The target was a DUF3775 domain-containing protein from Pseudoalteromonas: MNKQQALAEFVTFGPHKAQALNILLSDNSAVSLAISKAMLSVVLAKYLSGEIDEDELENWAGFVELRDEVDCTLIEDYLYALNNPELMGGINLDSIGNMLKLIKG

The starting antibody Fv (chains H: and L:, each numbered sequentially; target residues unprefixed) was: VH: EVQLVESGGGLVKPGGSLKLSCAASGFPFEDYSMSWVRQTPEKRLELVAHIRANRGRTYYPDTVKGRFTISRDNAKNTLYLQMSSLKSEDTAMYYCTRGKKYTFAMSYWGQGTTLTVSS VL: DIVMTQSHKFMSTSVGDRVSITCKASQDLLYFLAWYQQRPGQSPKLLIYSAKYRYTGVPDRFTGSGSGTDFTFTISSVQAEDLAVYYCQQSTILPVTFGGGTKLEIK

This is the structural model for those sequences.
């Protein structure tokens, strides 16, 4: 998989995320990814199903916020809330379920 | 050659304000996230503010949130830190930094500018 | 916030010795860890990124290793100019955070 595919795999908690991470640790290419609402929906659904926990979702939000290579323009209000979870009463099944409904609605 | 040159430090009384500048050269400034990192007298390093290249989204730790404002002028290749309501614990050397793409290891640091907050 | 711990504030060594400096994180960093050298009176300088890769121009005697929460910085044969404070830094999430530093003294 190329670095573009590796970044997408890693940030969506894909089944090959360990291989993707190894590719991304290389310093020898520029790659960028715009996070779509569909990709955010995948991440939120993985939290709601229990595949990832609250800590993993919080770390995801901090990870993508830090990186210029990850363009969060399309999801910036949702990302802001995830990085400031007190604004939605914390990260839990109710607040993330509501966020997913807003994305789909 | 990449260069980052900080300026604007000085002595300020508690409650005062000061604006730091960082002149950047040798790279496409508008394409990079920039940060201010301070080093306290105890030699601890702390992120103080971060600004993304894309759309200028900012981040502040709780210790300075509401008191400090990071901004950039891409036409002038200059990064700023506006500081207000200064406290003695803000006394530090302030560094302008640029991170590597993706990994965000801080590969370039300026020489620093000193802020002293004292009665 | 991710807490970065360097348990030794000081380490003493001799020219030619091998020295290792440790850094522990309060949570998994996924290899997003950097090491910096700060010589007296100078700004920090990047040595190692992504836990194990040497930055451009960094001599081969400087290496990094580790993953997850436990990381090690090694100087294989210490030189006199290696007198400095060494810091680890995580860049997995904001805010990026630094260890407290380890001062390497040369006997």
């Amino acid at each position: 998989m190329n670095k573009q595919q590796a970044l997408a795999e890693f940030v969506t908690f894909g089944p090959h995320k360990a291989q993707a991470l190894n590719i991304l640790l290389s310093d020898n290419s520029a790659v960028s990814l715009a996070i779509s609402k569909a990709m955010l929906s995948v991440v939120l659904a993985k939290y709601l199903s229990g595949e990832i926990d609250e800590d993993e979702l919080e770390n995801w939000a901090g990870f993508v916020e830090l990186r210029d290579e990850v363009d969060c323009t399309l999801i910036e209000d949702y990302l802001y809330a995830l990085n400031n979870p007190e604004l939605m009463g914390g990260i839990n099944l109710d607040s993330i379920g509501n966020m997913l409904k807003l994305i789909k609605g | 050659e990449v260069q980052l040159v900080e300026s604007g430090g000085g002595l300020v009384k508690p409650g005062g304000s000061l604006k730091l500048s960082c002149a950047a050269s040798g790279f496409p400034f508008e394409d990079y996230s920039m940060s201010w990192v301070r080093q306290t007298p105890e030699k601890r390093l702390e992120l103080v503010a971060h600004i993304r290249a894309n759309r200028g989204r900012t981040y502040y730790p709780d210790t300075v949130k509401g008191r400090f404002t990071i901004s950039r002028d891409n036409a002038k290749n200059t990064l700023y830190l506006q500081m207000s309501s200064l406290k003695s614990e803000d006394t530090a050397m302030y560094y302008c930094t640029r991170g590597k793409k993706y990994t965000f290891a801080m590969s370039y640091w300026g020489q620093g500018t000193t802020l002293t907050v004292s009665s | 916030d991710i807490v970065m711990t360097q348990s030794h504030k000081f380490m003493s060594t001799s020219v030619g010795d091998r020295v290792s400096i440790t850094c522990k994180a309060s949570q998994d960093l996924l290899y997003f860890l950097a090491w910096y050298q700060q010589r007296p009176g100078q700004s920090p300088k990047l040595l190692i990124y992504s836990a194990k890769y040497r930055y451009t121009g960094v001599p081969d005697r400087f290496t990094g290793s580790g993953s997850g929460t436990d990381f090690t910085f090694t100087i294989s044969s210490v030189q006199a100019e290696d007198l400095a404070v060494y810091y680890c830094q995580q860049s997995t999430i904001l805010p990026v955070t630094f260890g407290g530093g380890t001062k390497l003294e040369i006997k």

All structures and effects on binding described here came from a predictive model, and none was measured at the bench.

The first mutant, H:Y32R/L:L30Y, was about as likely to bind as the starting design, by the model. H:R32 only grazed D68, as the tyrosine had, and L:Y30 took over the leucine's hydrophobic contacts with F10 and L21. Nearby, L:Y31 reached L21 while L:F32 lost L21 and L25, suggesting that packing was merely redistributed. The starting design remained the baseline.

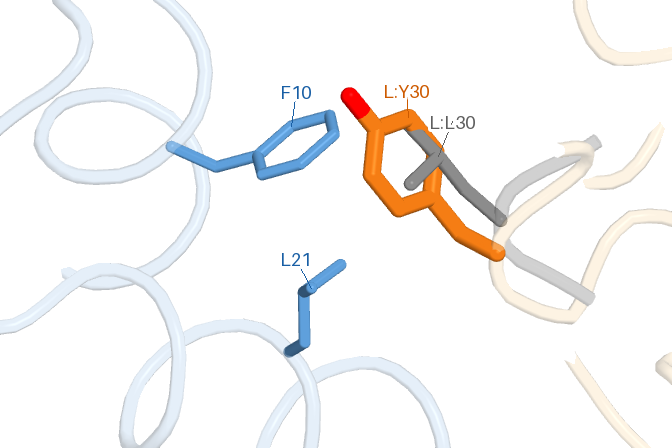
L:L30Y is shown beside F10 and L21, with the old side chain gray, the new one orange and target residues blue. These views use one predicted model apiece and draw its polar contacts as dashes; the description keeps to bonds found in a majority of the models.

H:K100L/L:T92N lowered the predicted likelihood of binding. H:K100 in CDR-H3 had made no lasting target contact, while L:T92 in CDR-L3 had hydrogen-bonded to R67 through its backbone. The mutant could not be placed reliably on the target, so contacts offered no explanation.

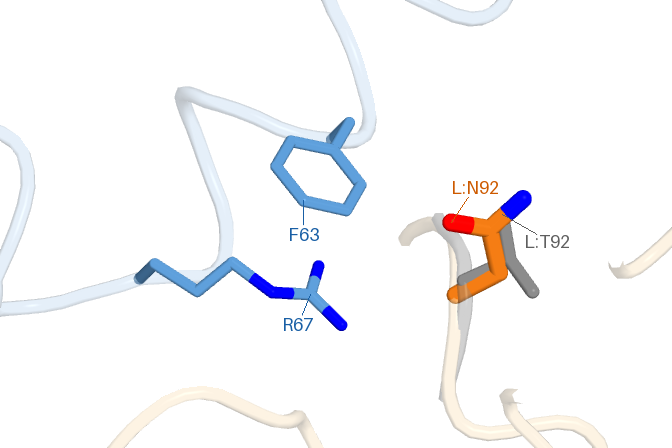
L:T92N is overlaid on the baseline pose near F63 and R67.

H:H50E/L:L30F was also less likely to bind, according to the model. H:H50 had brushed L66, and L:L30 had rested against F10 and L21. A carboxylate beside the nonpolar L66 may have been costly, but without a dependable pose this remained a guess.

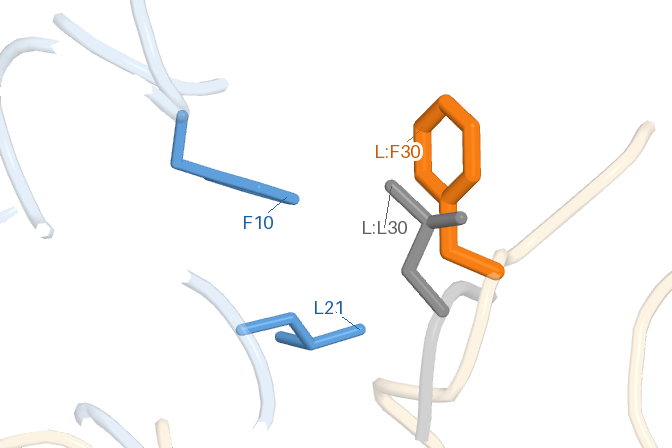
L:L30F is shown with F10 and L21.

With H:Y32D/H:R57W, the modelled chance of binding fell. Tryptophan could not keep the salt bridge from H:R57 to E65, and aspartate put a negative charge where H:Y32 had skirted D68. Both plausibly suited this acidic surface poorly, although the mutant's placement was uncertain.

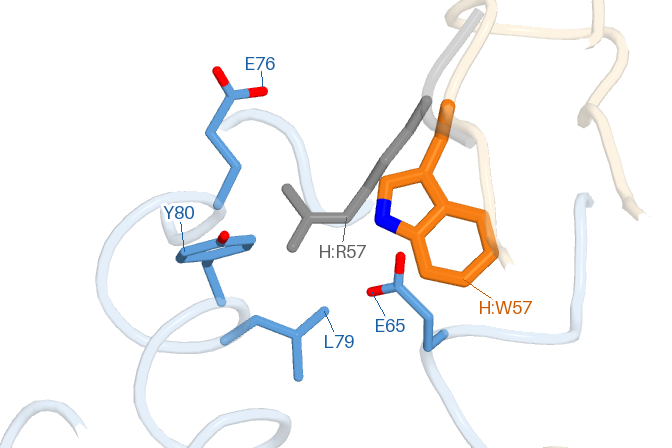
H:R57W is overlaid on the baseline pose near E65, E76, L79 and Y80.

The model rated H:A53V/H:F104Y far more likely to bind. In CDR-H2, valine kept the backbone hydrogen bond to D68 and added packing against it. In CDR-H3, phenylalanine had packed only against L66; tyrosine also lay against R67 and hydrogen-bonded to E69 and the backbone of D68. Its hydroxyl probably suited this polar target loop, though the two replacements were never separated. Elsewhere, H:Y102 lost its backbone bonds to R67 and E69, while L:L94 gained one to G62. This mutant became the baseline.

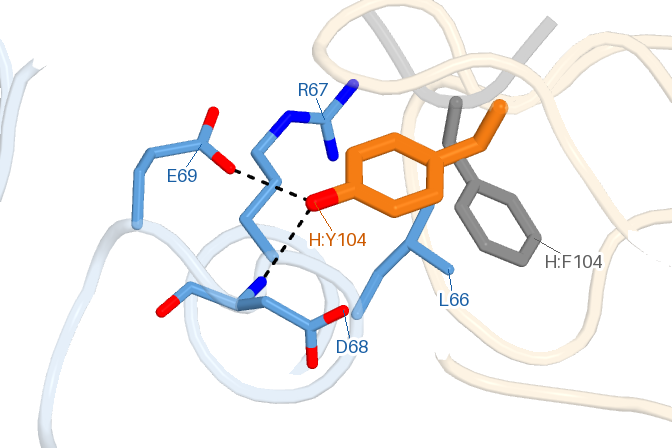
H:F104Y is shown with L66, R67, D68 and E69.

H:Y102V/L:L30Y made binding less likely in the prediction. The ring of H:Y102 had leaned on E69, whereas the short valine scarcely reached K3, L24, R67 or E69. L:Y30 preserved the contacts with F10 and L21, so the missing CDR-H3 ring seemed the likelier cause.

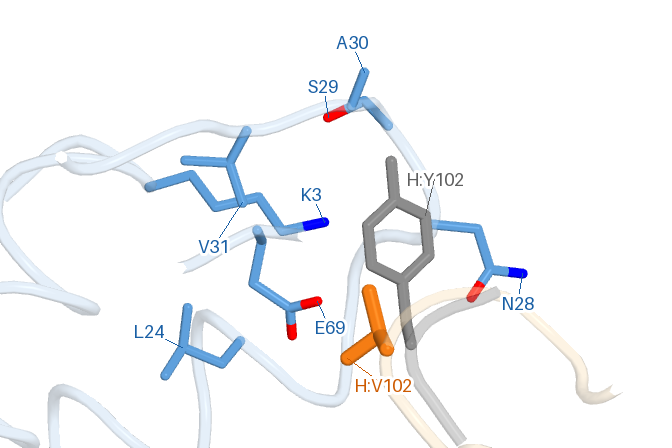
H:Y102V is shown with target residues including K3, L24 and E69.

For H:Y104R/L:L94M, the computed likelihood of binding dropped sharply. H:Y104 had supplied packing and hydrogen bonds along L66 to E69, and L:L94 had sat against E65 and L66. No trustworthy pose emerged. Arginine perhaps could not stand in for the ring, especially beside the positive R67, but the methionine may also have contributed.

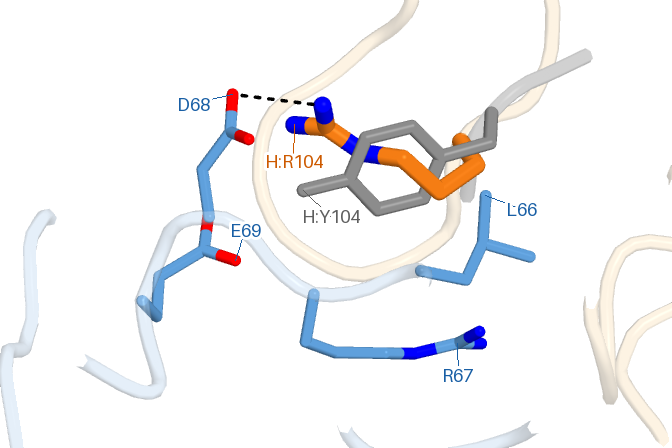
H:Y104R is shown beside L66, R67, D68 and E69.

H:H50Y/L:L30M came out of the model far less likely to bind. Where histidine had hardly met L66, tyrosine packed against it and bonded to its backbone. Methionine kept F10 but lost L21, and the backbone bond between L:L94 and G62 disappeared. With other contacts gained as well, these changes did not readily explain so large a fall.

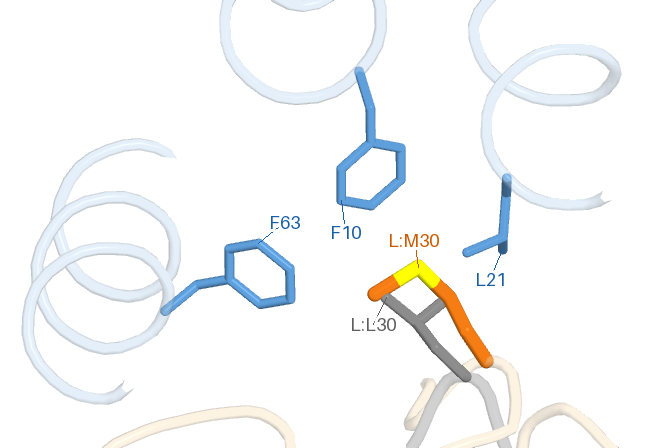
L:L30M is shown with F10, L21 and F63.

Binding was predicted to be much less likely for H:H50V/L:I93F. L:I93 had fitted against N59, G62 and F63 on a target helix, and H:H50 had lain at the edge of L66. Phenylalanine may have been too bulky for that helical surface, but there was no reliable pose to confirm it.

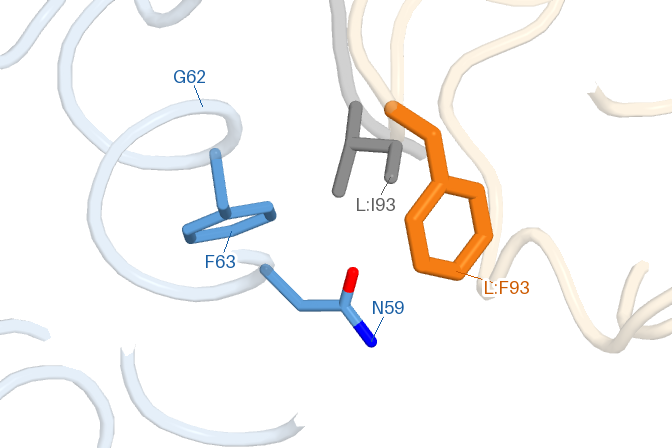
L:I93F is shown with N59, G62 and F63.

The single replacement H:Y102F raised the modelled likelihood of binding. Tyrosine had packed against E69; phenylalanine also reached L24, F63 and R67, and its backbone regained the hydrogen bonds to R67 and E69. Removing the hydroxyl presumably let the ring settle among nonpolar neighbors without burying a polar group. H:Y102F was carried into the baseline.

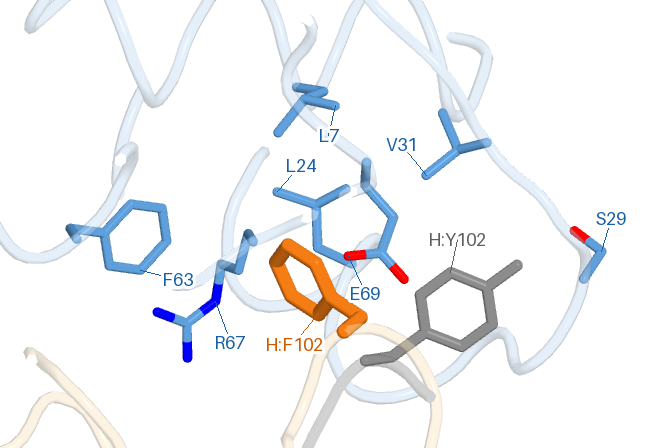
H:Y102F is shown among target residues including L24, F63, R67 and E69.

H:R52K left the predicted chance of binding essentially unchanged. Arginine had formed a salt bridge with D68 and hydrogen bonds to the backbones of E65, R67 and V70. Lysine lost the bridge and the V70 bond but kept the other bonds and the packing against D68. A long, positive donor apparently sufficed, though the baseline kept arginine.

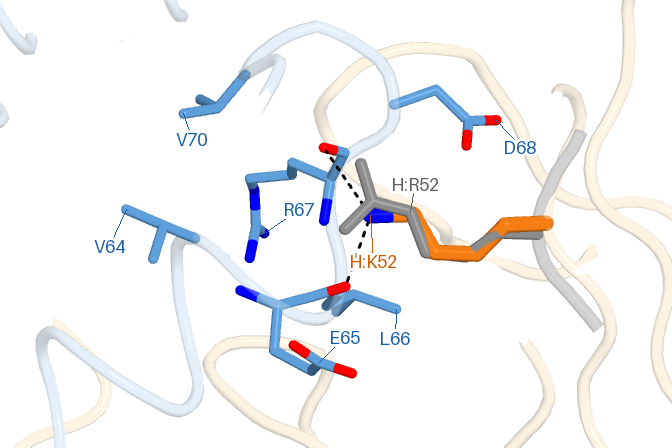
H:R52K is shown with V64 through D68 and V70.

H:R57I/L:S91D was far less likely to bind, by the model. Isoleucine gave up the E65 salt bridge and found no stable partner. L:D91 kept the backbone bond to R67 but formed no salt bridge to offset its new charge. H:Y104 also lost its hydrogen bond to E69, and CDR-L3 lost packing against F63 and E65. Either replacement could have been responsible.

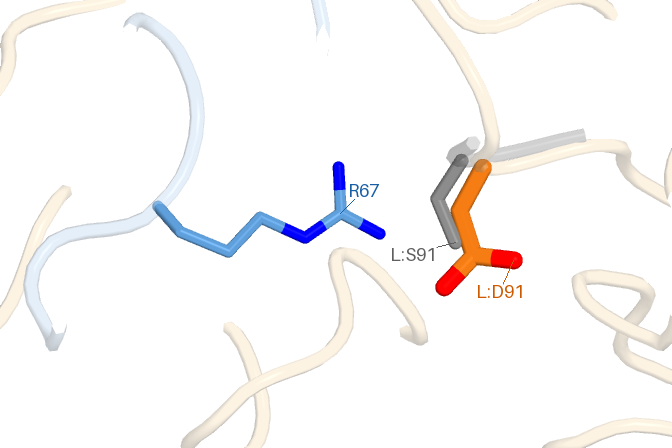
L:S91D is shown beside R67.

The model found H:S33A/H:T103D about as likely to bind as the baseline. Alanine dropped the serine's hydrogen bond to D68, while H:D103, like the threonine, only skimmed R67. New bonds from the H:N54 backbone to D68 and from H:R55 to E76 may have compensated. Neither replacement was kept.

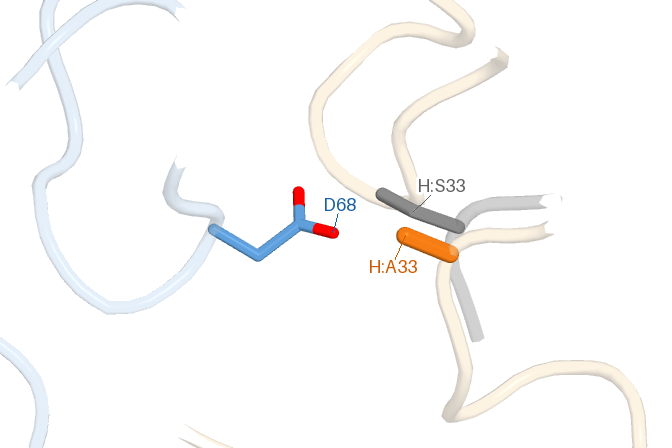
H:S33A is shown beside D68.

L:Y31L/L:T92F improved the computed odds of binding. Leucine covered L25 as tyrosine had. L:F92 retained the backbone bond to R67 and added packing against N59 and F63, plausibly extending the nonpolar interface, although its effect was not isolated. In the heavy chain, H:H50 gained a bond to the L66 backbone, H:R55 bridged to E76 and H:F102 reached L25. Both replacements entered the baseline.

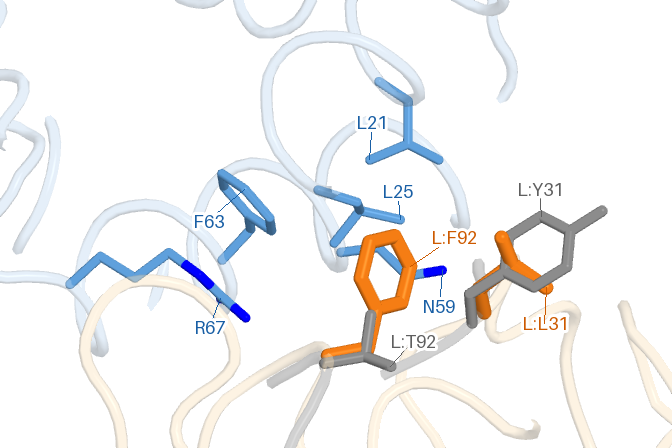
L:Y31L/L:T92F is shown with L21, L25, N59, F63 and R67.

H:R52Q/H:R57V made binding far less likely in the model. H:R52 had bonded to the backbones of V64, E65, R67 and V70 and paired with D68; glutamine kept only the E65 bond. Valine lost the salt bridge from H:R57 to E65, and H:R55 parted from E76. Removing two positive charges from this acidic patch was the probable cause.

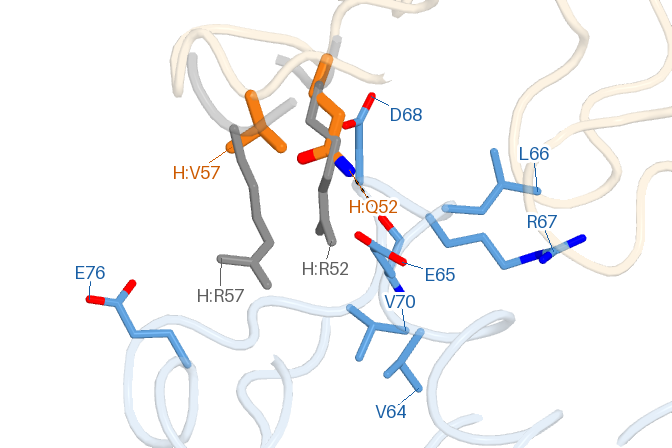
H:R52Q/H:R57V is shown with V64 through D68, V70 and E76.

The best design overall carried H:A53V/H:Y102F/H:F104Y/L:Y31L/L:T92F and was predicted to be far more likely to bind than the start, with a confidently modelled interface: VH: EVQLVESGGGLVKPGGSLKLSCAASGFPFEDYSMSWVRQTPEKRLELVAHIRVNRGRTYYPDTVKGRFTISRDNAKNTLYLQMSSLKSEDTAMYYCTRGKKFTYAMSYWGQGTTLTVSS VL: DIVMTQSHKFMSTSVGDRVSITCKASQDLLLFLAWYQQRPGQSPKLLIYSAKYRYTGVPDRFTGSGSGTDFTFTISSVQAEDLAVYYCQQSFILPVTFGGGTKLEIK

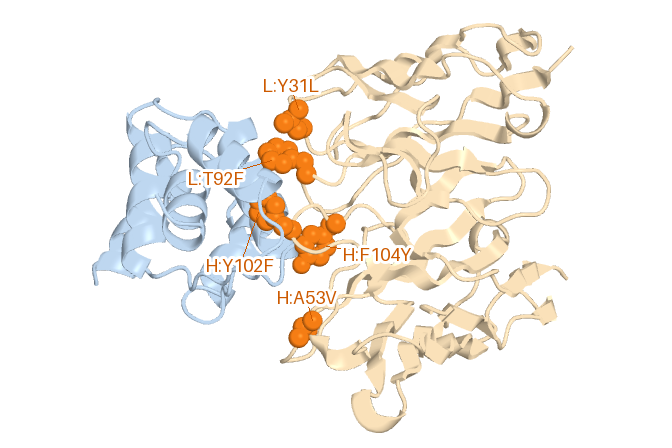
The whole final complex is shown with the target pale blue, the binder pale orange and side chains differing from the start as orange spheres.

Taken together, the predictions favored a binder that gripped the target from V64 to V70 with hydrogen bonds and met its acidic residues with positive charge. That meant arginine or lysine at H:52, with H:R57 facing E65 and H:R55 facing E76. CDR-H3 did best with two different rings: phenylalanine at H:102, toward L24 and F63, and tyrosine at H:104, within bonding reach of D68 and E69. The tyrosine's gain was shared with valine at H:53.

On the light chain, the predictions favored nonpolar side chains over the target's helices: leucines at L:30 and L:31 against F10, L21 and L25, and L:F92 and L:I93 against N59 and F63. They disfavored mutants that removed a CDR-H3 ring, neutralized H:R52 or H:R57, replaced H:H50, put an acid at L:91 or enlarged L:I93. Each of these cautions came from paired replacements, so none could be pinned on one position alone.